Designing a helical minibinder against a UspA domain-containing protein

The starting design was an 85-residue minibinder with three helices, modelled against a UspA domain-containing protein. The structures and binding effects described here all came from computer prediction, so they are plausible estimates and not measurements.

Target sequence: MKKKRIVLPTDFSNNSWNAIAYALMVFKDVPCDFFLLNSYQVGASGLSTKMAGANDTRLYNLIKEQSERELNRELKKIQDMDKNPEHKFITRSVSGTLVNAIGKTVYKEEIDYIIMGTKGSSGLKEVFMGSNTYKVIKEIDFCPVIAVPDDYRPDGKIDSILLATGYEHLFENYELKPILNFTEHFDAKLWVTHVGSLDDLTPEQKAAKLALEKRLKSVDYEFVEVEKETSINQTIQKIVDMDRTIDMVVMIDQDHSFFERLTREPVIKKVTFNTTVPFLVIHLFE

Starting binder sequence: MFFRLLSRIFKLLRSLPSSKIYDKFKKKLDKLFSKLFQIFEKFGDDDDDDDDSDDDDEEFDEEFFKIEAKFYKLFKMMKRAYEDE

Structure prediction before any mutation:
Amino acid sequence: MKKKRIVLPTDFSNNSWNAIAYALMVFKDVPCDFFLLNSYQVGASGLSTKMAGANDTRLYNLIKEQSERELNRELKKIQDMDKNPEHKFITRSVSGTLVNAIGKTVYKEEIDYIIMGTKGSSGLKEVFMGSNTYKVIKEIDFCPVIAVPDDYRPDGKIDSILLATGYEHLFENYELKPILNFTEHFDAKLWVTHVGSLDDLTPEQKAAKLALEKRLKSVDYEFVEVEKETSINQTIQKIVDMDRTIDMVVMIDQDHSFFERLTREPVIKKVTFNTTVPFLVIHLFE
Amino acid sequence: MFFRLLSRIFKLLRSLPSSKIYDKFKKKLDKLFSKLFQIFEKFGDDDDDDDDSDDDDEEFDEEFFKIEAKFYKLFKMMKRAYEDE
């Protein structure tokens, strides 16, 4: 793989650390610039309190200094475990919301991947994605996002990748590059999975499937139809639970429609998402 | 920074490998410029009487960054298409 630029948001939790460790494992043999990013806010609205007085200014400086110290601690921990001389690590301490900080970093530094933790649920079947991770996936539609579950333990292999698709787009090769790069780099098998039935495909969906197949000739792939049960997310999670070789789920989102169908319950206005493996979201430009 | 991005976009646009891909990206680029002009029209009045200029500056910066991100996304797609050659 060519050199990659990766932003690693961290709140200094075990969850964010697990995502950092995942990134170092996935890209261990790839030249990379890693941007360790912490965003911090003061008060309920963040910067809105900066004009209140000297005590608020001191609080702001203390929070900023804490962010910088914690970033340097994480950097040292990374440098002890990652000896790749083609890996560069840059810290970024940014005042503001996490989404804004990530988006501006992606633009400024031309980031190839956002790799961040999401909350997993120990002992629960349904896991709610953390609100920050959901917002990043929803609002940062100009950079691929990998969400890494709390309890995922990377072993340095990606044997199979599940590509979830509704066959809603005629893919060009350049749109699939992020998926093809992972699949080729790991010599993985790509399971192109549609929750529904091949016999029920519209003419537009059939054309999209054919276009996608033309772009997959360089990788080991197979098309799979799976009957929808309760939800697309639950159906995908069942497949991942039954096939332990699946180490990543990938979706390509068009107009934010597929990801929202996967994650939103309209009546409850609650994000419902369950994943036990890393989840890669790629947004198309319409 | 934005002007440098635009320069890179136009260089790539001229270098794209097929007329179909060129036309696709050119059409998208035209739509983005139309949106950019709409943002400038929305915020183009320099109303010196506006006593809440901090809120207006934040709203403009937010809207402008959203369009910058769309130009950046277009650039990344064009760069991938160019590298397919």
């Amino acid at each position: 793989m060519k050199k990659k630029r990766i932003v690693l948001p961290t709140d200094f939790s075990n969850n964010s650390w697990n995502a950092i460790a995942y990134a170092l494992m996935v890209f261990k043999d790839v030249p990379c610039d890693f941007f360790l990013l912490n965003s911090y806010q003061v008060g309920a609205s963040g910067l809105s309190t900066k004009m209140a007085g000297a005590n608020d200014t001191r609080l702001y400086n203390l929070i900023k200094e804490q962010s910088e110290r914690e970033l340097n601690r994480e950097l040292k921990k990374i440098q002890d475990m990652d000896k790749n001389p083609e890996h560069k690590f840059i810290t970024r301490s940014v005042s503001g919301t996490l989404v804004n900080a990530i988006g501006k970093t992606v633009y400024k530094e031309e980031i190839d991947y956002i790799i961040m933790g999401t909350k997993g649920s120990s002992g629960l079947k349904e896991v709610f994605m953390g609100s920050n991770t959901y917002k990043v996936i929803k609002e940062i539609d100009f950079c691929p996002v990998i969400a890494v579950p709390d309890d995922y333990r990377p072993d340095g292999k990606i044997d199979s990748i599940l590509l979830a698709t509704g066959y809603e787009h005629l893919f060009e090769n350049y749109e699939l590059k992020p998926i093809l790069n992972f699949t080729e780099h790991f010599d993985a098998k790509l399971w192109v999975t549609h929750v529904g039935s091949l016999d029920d495909l519209t003419p537009e969906q059939k054309a999209a499937k054919l276009a996608l197949e033309k772009r997959l000739k360089s990788v080991d792939y197979e098309f799979v139809e799976v009957e929808k049960e309760t939800s697309i997310n639950q159906t995908i999670q069942k497949i991942v639970d039954m096939d332990r070789t699946i180490d990543m789920v990938v979706m390509i989102d068009q107009d934010h429609s597929f990801f929202e169908r996967l994650t939103r319950e309209p009546v409850i206005k609650k994000v419902t998402f369950n994943t036990t493996v890393p989840f890669l979201v790629i947004h198309l430009f319409e | 920074m934005f002007f440098r991005l635009l320069s890179r976009i136009f260089k790539l646009l001229r270098s794209l490998p097929s007329s179909k891909i060129y036309d696709k990206f050119k059409k998208k680029l035209d739509k983005l410029f139309s949106k950019l002009f709409q943002i400038f029209e929305k915020f183009g009045d320099d109303d010196d009487d506006d006593d809440d200029s901090d809120d207006d500056d934040e709203e403009f910066d937010e809207e402008f960054f959203k369009i910058e991100a769309k130009f950046y996304k277009l650039f990344k797609m064009m760069k991938r298409a160019y590298e397919d050659e």

Binder helix 3 ran along the target and supplied most of the contacts. At one end, its Phe65, Glu68, Ala69 and Tyr72 covered a patch around target Tyr107 and Phe142. In the middle, binder Lys73 hydrogen-bonded to the target backbone, and binder Lys76 formed a salt bridge with target Asp112. At the other end, binder Met77, Arg80 and Ala81 lay against target Tyr174, with binder Asp84 beside target Asn173 and Lys177.

The other helices flanked this strip. From helix 1, Leu5 rested on target Tyr107 and Arg8 paired with target Glu110. From helix 2, Phe25 met target Tyr174, while Lys28 and Leu32 met target Phe285. Each design below was made from the current lead, initially the starting design, and compared with it. All mutations were in the binder.

1. Arg80Trp was predicted to bind more tightly than the starting design. In helix 3, the arginine had lain against target Tyr174 and Pro178 without forming a salt bridge. Tryptophan kept those contacts and also reached target Lys177, while binder Lys73 gained a hydrogen bond to the backbone of target His283. A broad aromatic ring probably suited this surface, which offered a tyrosine, a proline and the hydrocarbon stem of a lysine. Removing a positive charge near Lys177 may also have helped. This design became the current lead.

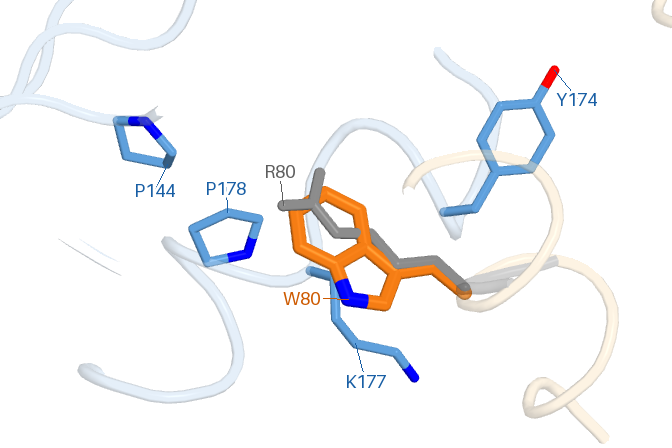
Arg80Trp near target Tyr174, Lys177 and Pro178, with the old side chain in gray, the new one in orange and target residues in blue. In every panel, a dashed line is a polar contact in that particular model; the description keeps to bonds found in a majority of the models.

2. Phe2Tyr + Lys20Ile + Lys76Ile scored far below the current lead, and the binder could no longer be placed reliably on the target. Phe2 in helix 1 had only grazed target Tyr107, and Lys20 in helix 2 had only grazed target Glu172. Lys76 in helix 3 had formed a salt bridge with target Asp112, which isoleucine cannot do. That loss was a natural suspect, but the effects of the three mutations could not be separated.

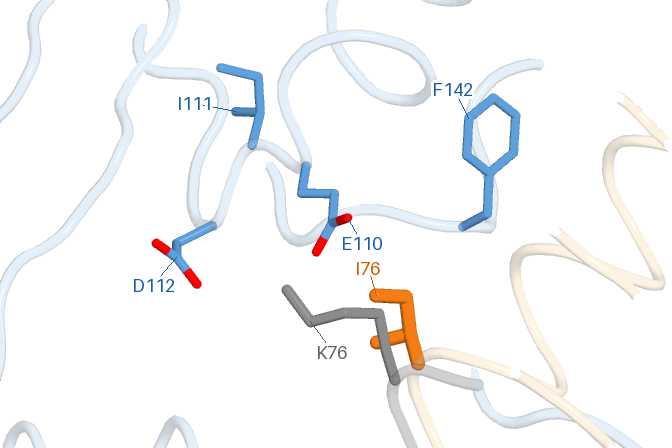
Lys76Ile with target Glu110, Ile111, Asp112 and Phe142.

3. With Lys70Val, predicted affinity decreased sharply, and again no dependable binding arrangement emerged. The helix 3 lysine had made only marginal contact with target Phe285, so its direct contacts did not explain the result. Valine branches close to the backbone and is less favorable in a helix than lysine, and it also removed a positive charge. Either change might have mattered.

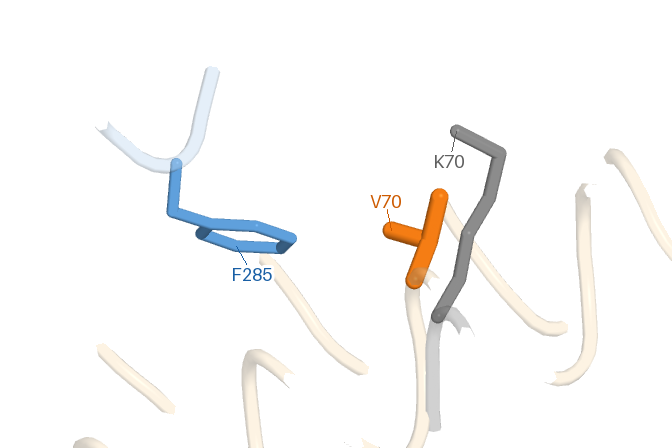
Lys70Val beside target Phe285.

4. Glu68Asp had a large negative predicted effect. Like the glutamate, the aspartate in helix 3 lay against target Tyr107 and hydrogen-bonded to it. The losses were nearby: binder Phe65 came away from Tyr107, and binder Tyr72 from target Val106. Aspartate has the same charge but is one carbon shorter and a poorer helix former, so it may have held its contact at the expense of the surrounding aromatic fit.

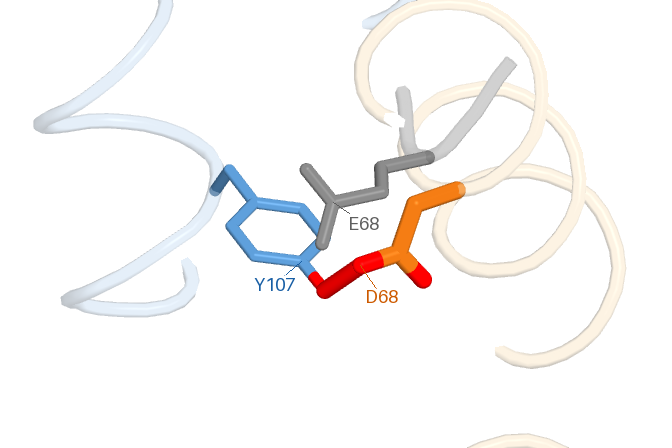
Glu68Asp beside target Tyr107.

5. The Arg8Gln design was predicted to bind much more weakly than the current lead. Arginine had reached from helix 1 to form a salt bridge with target Glu110, whereas the shorter, neutral glutamine scarcely met that residue. With no other contact changes evident, the charge pair appeared to be an important tether for this helix.

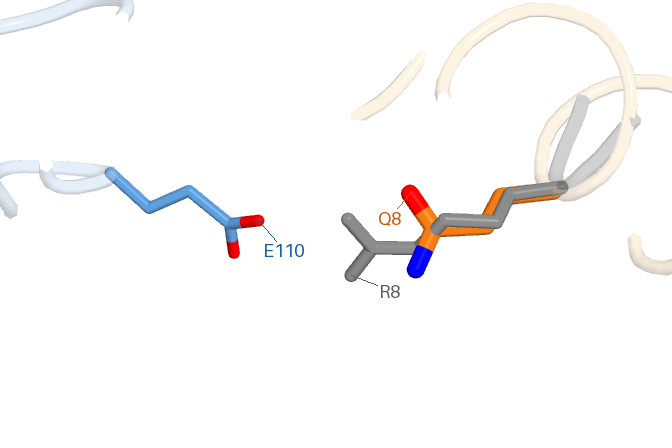
Arg8Gln opposite target Glu110.

6. Lys73Arg scored well below the current lead. From the middle of helix 3, lysine had hydrogen-bonded to the backbone of target Asp141, His283 and Leu284 while lying against Phe142 and Phe285. Arginine kept most of this and rested on His283, but lost the bond to Leu284. New polar contacts appeared at binder Lys28, Lys70 and Lys76, yet binder Phe65 lost its packing on target Tyr107, Glu68 its hydrogen bond to that residue, and Tyr72 its contact with Val106. The wide, flat end of arginine probably fitted poorly where the compact ammonium group of lysine had sat.

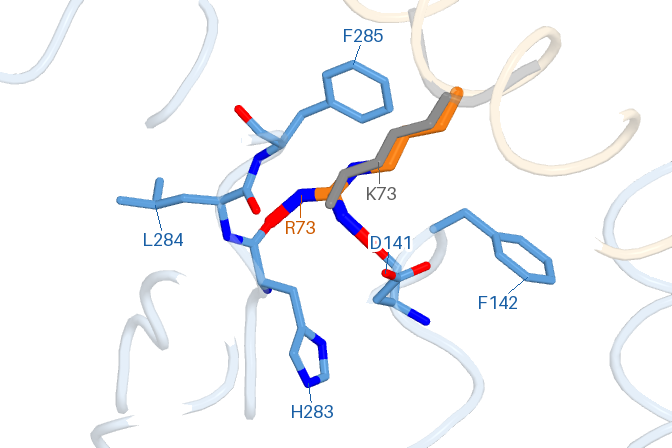
Lys73Arg among target Asp141, Phe142, His283, Leu284 and Phe285.

7. For Lys73Gly, the predicted effect was strongly negative. With no side chain, the position lost its hydrogen bonds to the target backbone and barely reached Phe142 and Phe285. Binder Phe65 also lost contact with target Phe142. A new backbone hydrogen bond from binder Lys28 and a salt bridge from binder Lys70 to target Asp141 did not compensate. Together with the arginine result, this suggested that the site needed the particular length and tip of lysine. Glycine may also have loosened the helix.

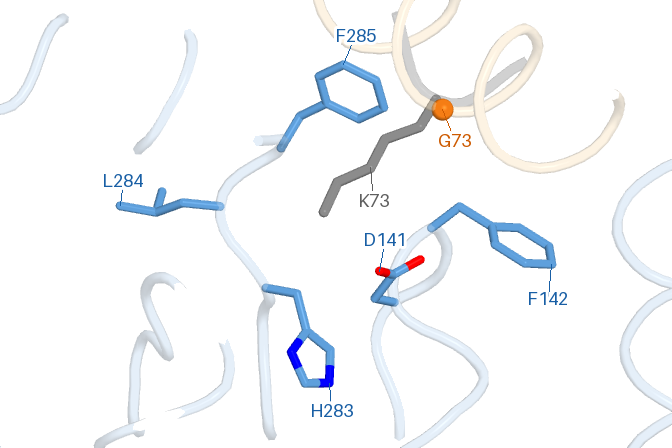
Lys73Gly with target Asp141, Phe142, His283, Leu284 and Phe285.

8. Leu74Met + Met77Tyr + Glu83Trp, all in helix 3, left predicted affinity about unchanged. Met74 rested on target Phe285 as leucine had, and position 83 remained barely in reach of target Lys2. Tyr77 kept the methionine's contacts with target Tyr174 and Phe285, extended to Glu175 and Leu284, and hydrogen-bonded to the His283 backbone. However, binder Lys73 lost its own bond to that backbone, Leu32 left target Phe285, and Tyr72 left target Val106. Binder Lys73 and Lys79 gained salt bridges to target Asp141 and Glu110, respectively. Gains and losses seemed to cancel, and the mutations were not kept.

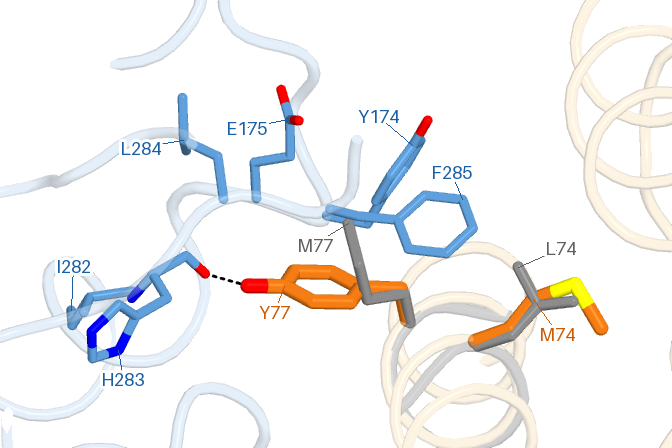
Met77Tyr and Leu74Met near target Tyr174, Glu175, His283, Leu284 and Phe285.

9. Lys70Asn was predicted to bind more weakly than the current lead. Asparagine, like lysine, only brushed target Phe285. Binder Lys73 gained contact with target His283, but binder Tyr72 lost Val106 and binder Met77 lost Phe285. Asparagine and valine are both uncharged and both less suited to helices than lysine. Lys70 may therefore have supported helix 3 or supplied useful charge near target Asp141, with which it had paired in the position 73 variants.

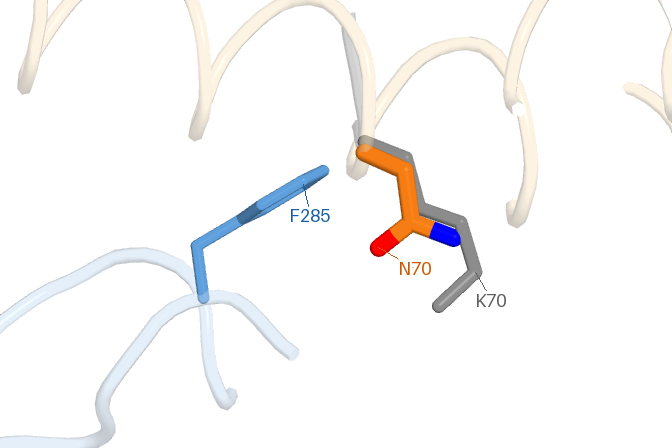
Lys70Asn beside target Phe285.

10. Predicted affinity decreased greatly with Tyr72Arg. The helix 3 tyrosine had nestled among target Val106, Tyr107, Glu110 and Phe142 and hydrogen-bonded to the Ile111 backbone. Arginine gave up Val106, Phe142 and that bond, instead bonding to the Tyr107 backbone and forming a salt bridge with Glu110. Binder Arg8 lost its own bridge to Glu110, and binder Met1 and Leu5 lost contacts with target Lys108 and Tyr107, respectively. Binder Ala69 and Lys70 gained contacts, to little avail. The arginine apparently competed with Arg8 while leaving a largely hydrophobic site poorly filled.

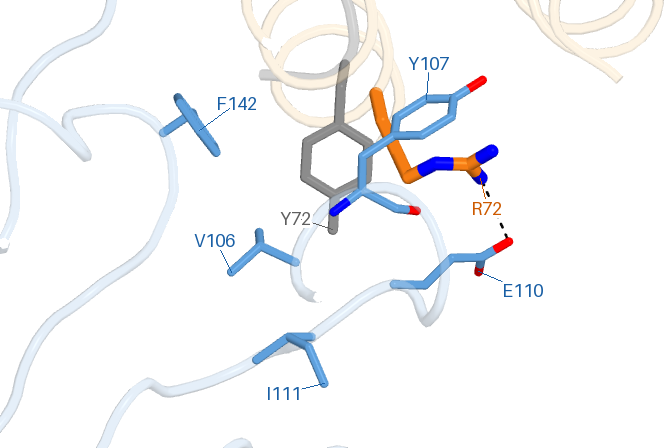
Tyr72Arg among target Val106, Tyr107, Glu110, Ile111 and Phe142.

11. Lys20Arg + Glu68Gln + Asp84Met scored above the current lead. In helix 2, Arg20 turned a glancing contact with target Glu172 into a salt bridge, although it came close to the like charge of target Arg215. In helix 3, Gln68 stayed against target Tyr107 without the glutamate's hydrogen bond. Unlike aspartate, it preserved the side chain's length, which may explain why it was tolerated. Met84 gave up the aspartate's hydrogen bonds to target Asn173 and Tyr174 and its salt bridge with Lys177, and lay against those same residues instead. Exposed polar interactions compete with water, so this trade was plausibly worthwhile, but no mutation could be credited individually. All three were carried forward in the new current lead.

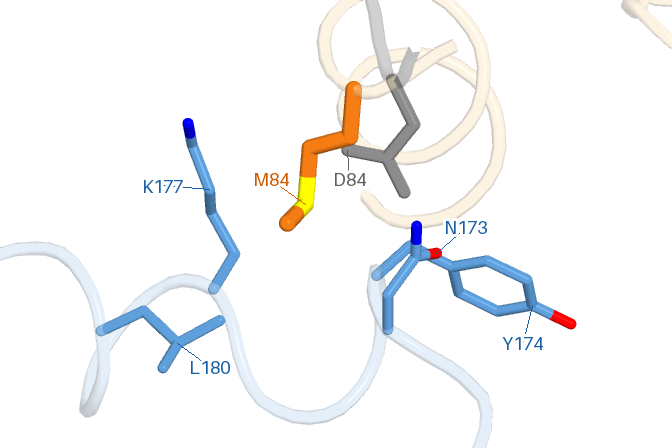
Asp84Met with target Asn173, Tyr174, Lys177 and Leu180.

12. Asp54Pro made no appreciable difference to predicted affinity. Neither residue had a lasting contact with the target. Proline usually disrupts helices, but this position lay early in helix 3, well before the binding strip, where a disturbance was presumably easier to absorb. The mutation was not kept.

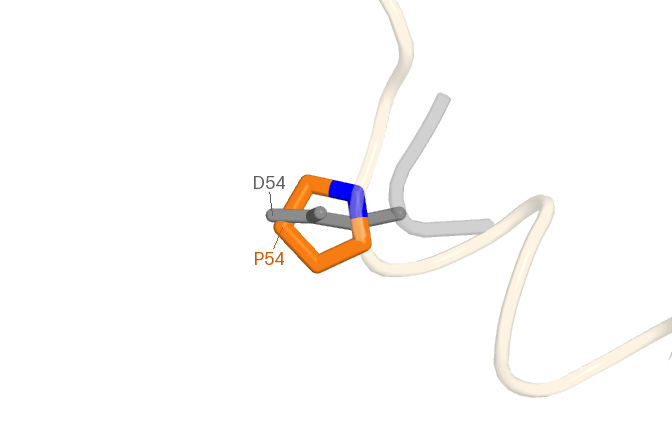
Asp54Pro, with no target residue close enough to be drawn.

13. The Ile21Leu design scored about level with the current lead. Both side chains sat in helix 2 at the fringe of the interface, just brushing target Glu172 and Tyr174. Moving the branch of a hydrophobic side chain created no new contact, and isoleucine was retained.

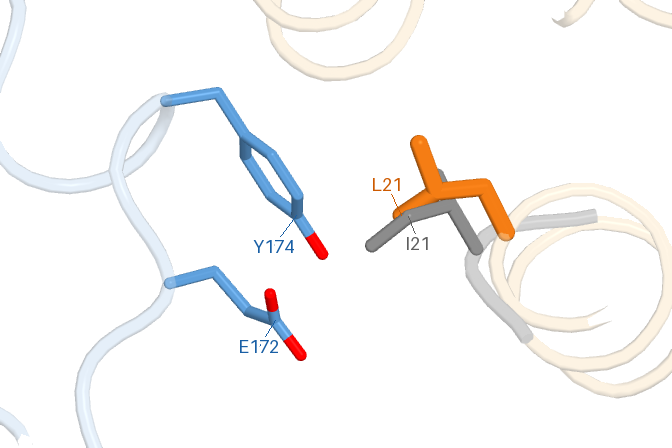
Ile21Leu near target Glu172 and Tyr174.

14. Phe2Leu + Leu5Ile + Ala69Val was predicted to bind far more weakly. The mutated positions kept their partners: in helix 1, Leu2 grazed target Tyr107 and Ile5 rested on it, while in helix 3, Val69 met target Phe142. Binder Phe65, however, lost contact with target Gly103, Tyr107 and Phe142, despite gains at binder Tyr72, Lys73 and Phe75. The bulkier Val69, one turn from Phe65, may have crowded that ring out of place, although the helix 1 mutations could also have been responsible.

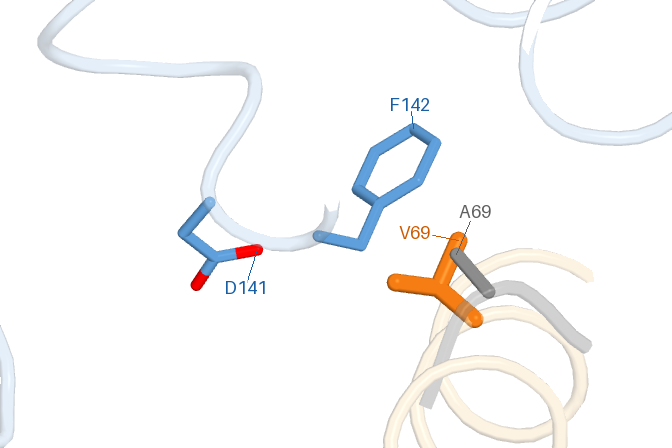
Ala69Val beside target Asp141 and Phe142.

15. For Met1His + Asp54Pro + Phe75Met, the predicted effect was roughly neutral. At the binder's N-terminus, methionine had rested on target Tyr107 and Lys108, whereas histidine only skimmed Tyr107. Pro54 again stayed clear of the target, and Met75 in helix 3 was as marginal to target Glu110 as phenylalanine had been. These positions seemed peripheral, and the current lead stood.

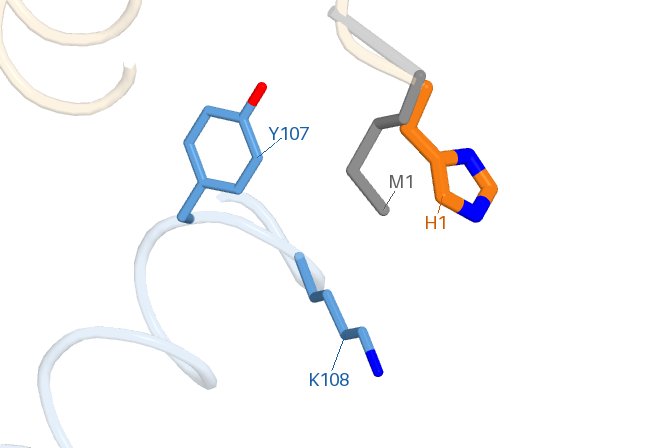
Met1His near target Tyr107 and Lys108.

16. Phe25Trp + Lys70Glu + Glu83Gln scored far below the current lead. Trp25 in helix 2 still lay against target Tyr174. In helix 3, Glu70 still only brushed target Phe285, and Gln83 kept a faint contact with target Lys177 but not Lys2. Elsewhere, the salt bridges from binder Lys24 to target Glu172 and from binder Lys76 to target Asp112 disappeared, as did the contact of binder Tyr72 with target Val106. Glutamate favors helices, so if position 70 was responsible, charge was the explanation that fitted all its replacements. The larger ring at position 25 might also have shifted the binder.

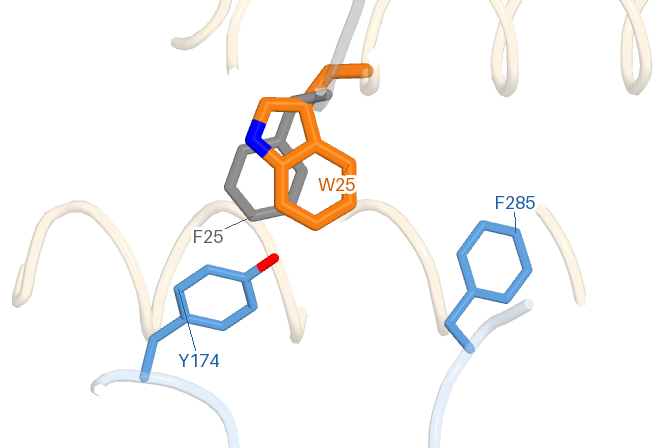
Phe25Trp with target Tyr174 and Phe285.

17. With Met1His alone, predicted affinity was essentially unchanged. Histidine lost the methionine's contact with target Lys108, but rested on Tyr107 and hydrogen-bonded to its backbone. The exchange appeared even, as might be expected at a flexible chain end, and methionine was retained.

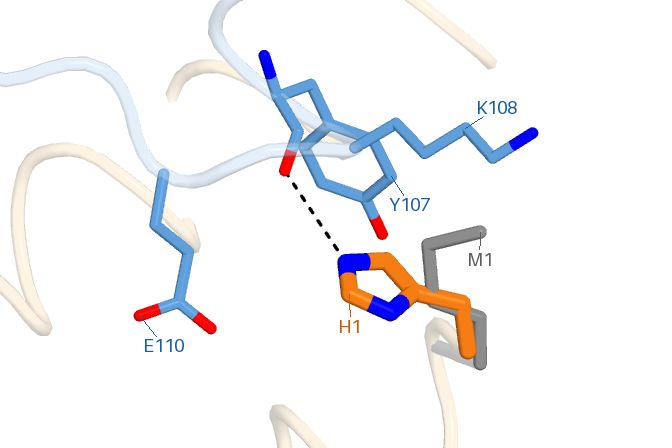
Met1His with target Tyr107, Lys108 and Glu110.

The best design overall was design 11, carrying Lys20Arg + Glu68Gln + Arg80Trp + Asp84Met. It scored far above the starting design, and its interface was predicted with confidence.

Final binder sequence: MFFRLLSRIFKLLRSLPSSRIYDKFKKKLDKLFSKLFQIFEKFGDDDDDDDDSDDDDEEFDEEFFKIQAKFYKLFKMMKWAYEME

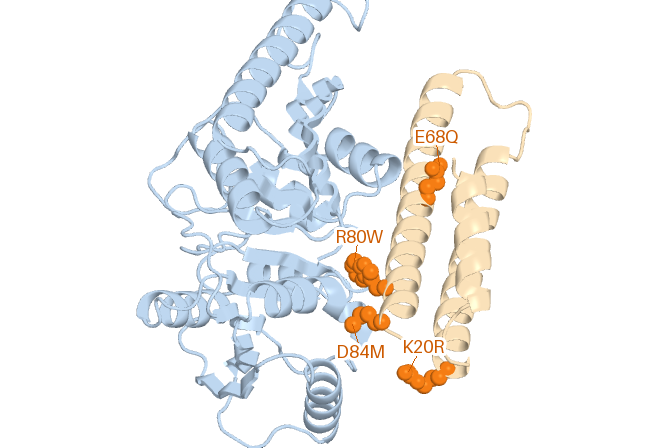
The whole final complex, with the target in pale blue, the binder in pale orange and the side chains that differ from the start as orange spheres.

The predictions favored a binder whose helix 3 joined two largely hydrophobic patches on the target. At target Tyr107 and Phe142, the preferred arrangement had aromatic binder residues at 65 and 72, a small alanine at 69, and the length of glutamine or glutamate at 68. At target Tyr174, Lys177 and Pro178, it had tryptophan at binder position 80, the only gain traced to a single mutation, with methionine at 84 as part of a favorable combination. Between the patches, binder position 73 called for lysine to reach the target backbone, with hydrophobic neighbors covering target Phe285.

Around this core, the predictions favored positive binder side chains facing acidic target residues: Arg8 at Glu110, Lys76 at Asp112, and Arg20 and Lys24 at Glu172, although only Arg8 was tested alone. They also favored keeping Lys70 despite its sparse contacts. The changes to avoid were shortening position 68, neutralizing 8, putting arginine at 72, replacing the lysine at 70 or 73, and possibly adding bulk at 69. Binder positions 1, 21, 54 and 75 tolerated the substitutions tried but offered no predicted gain.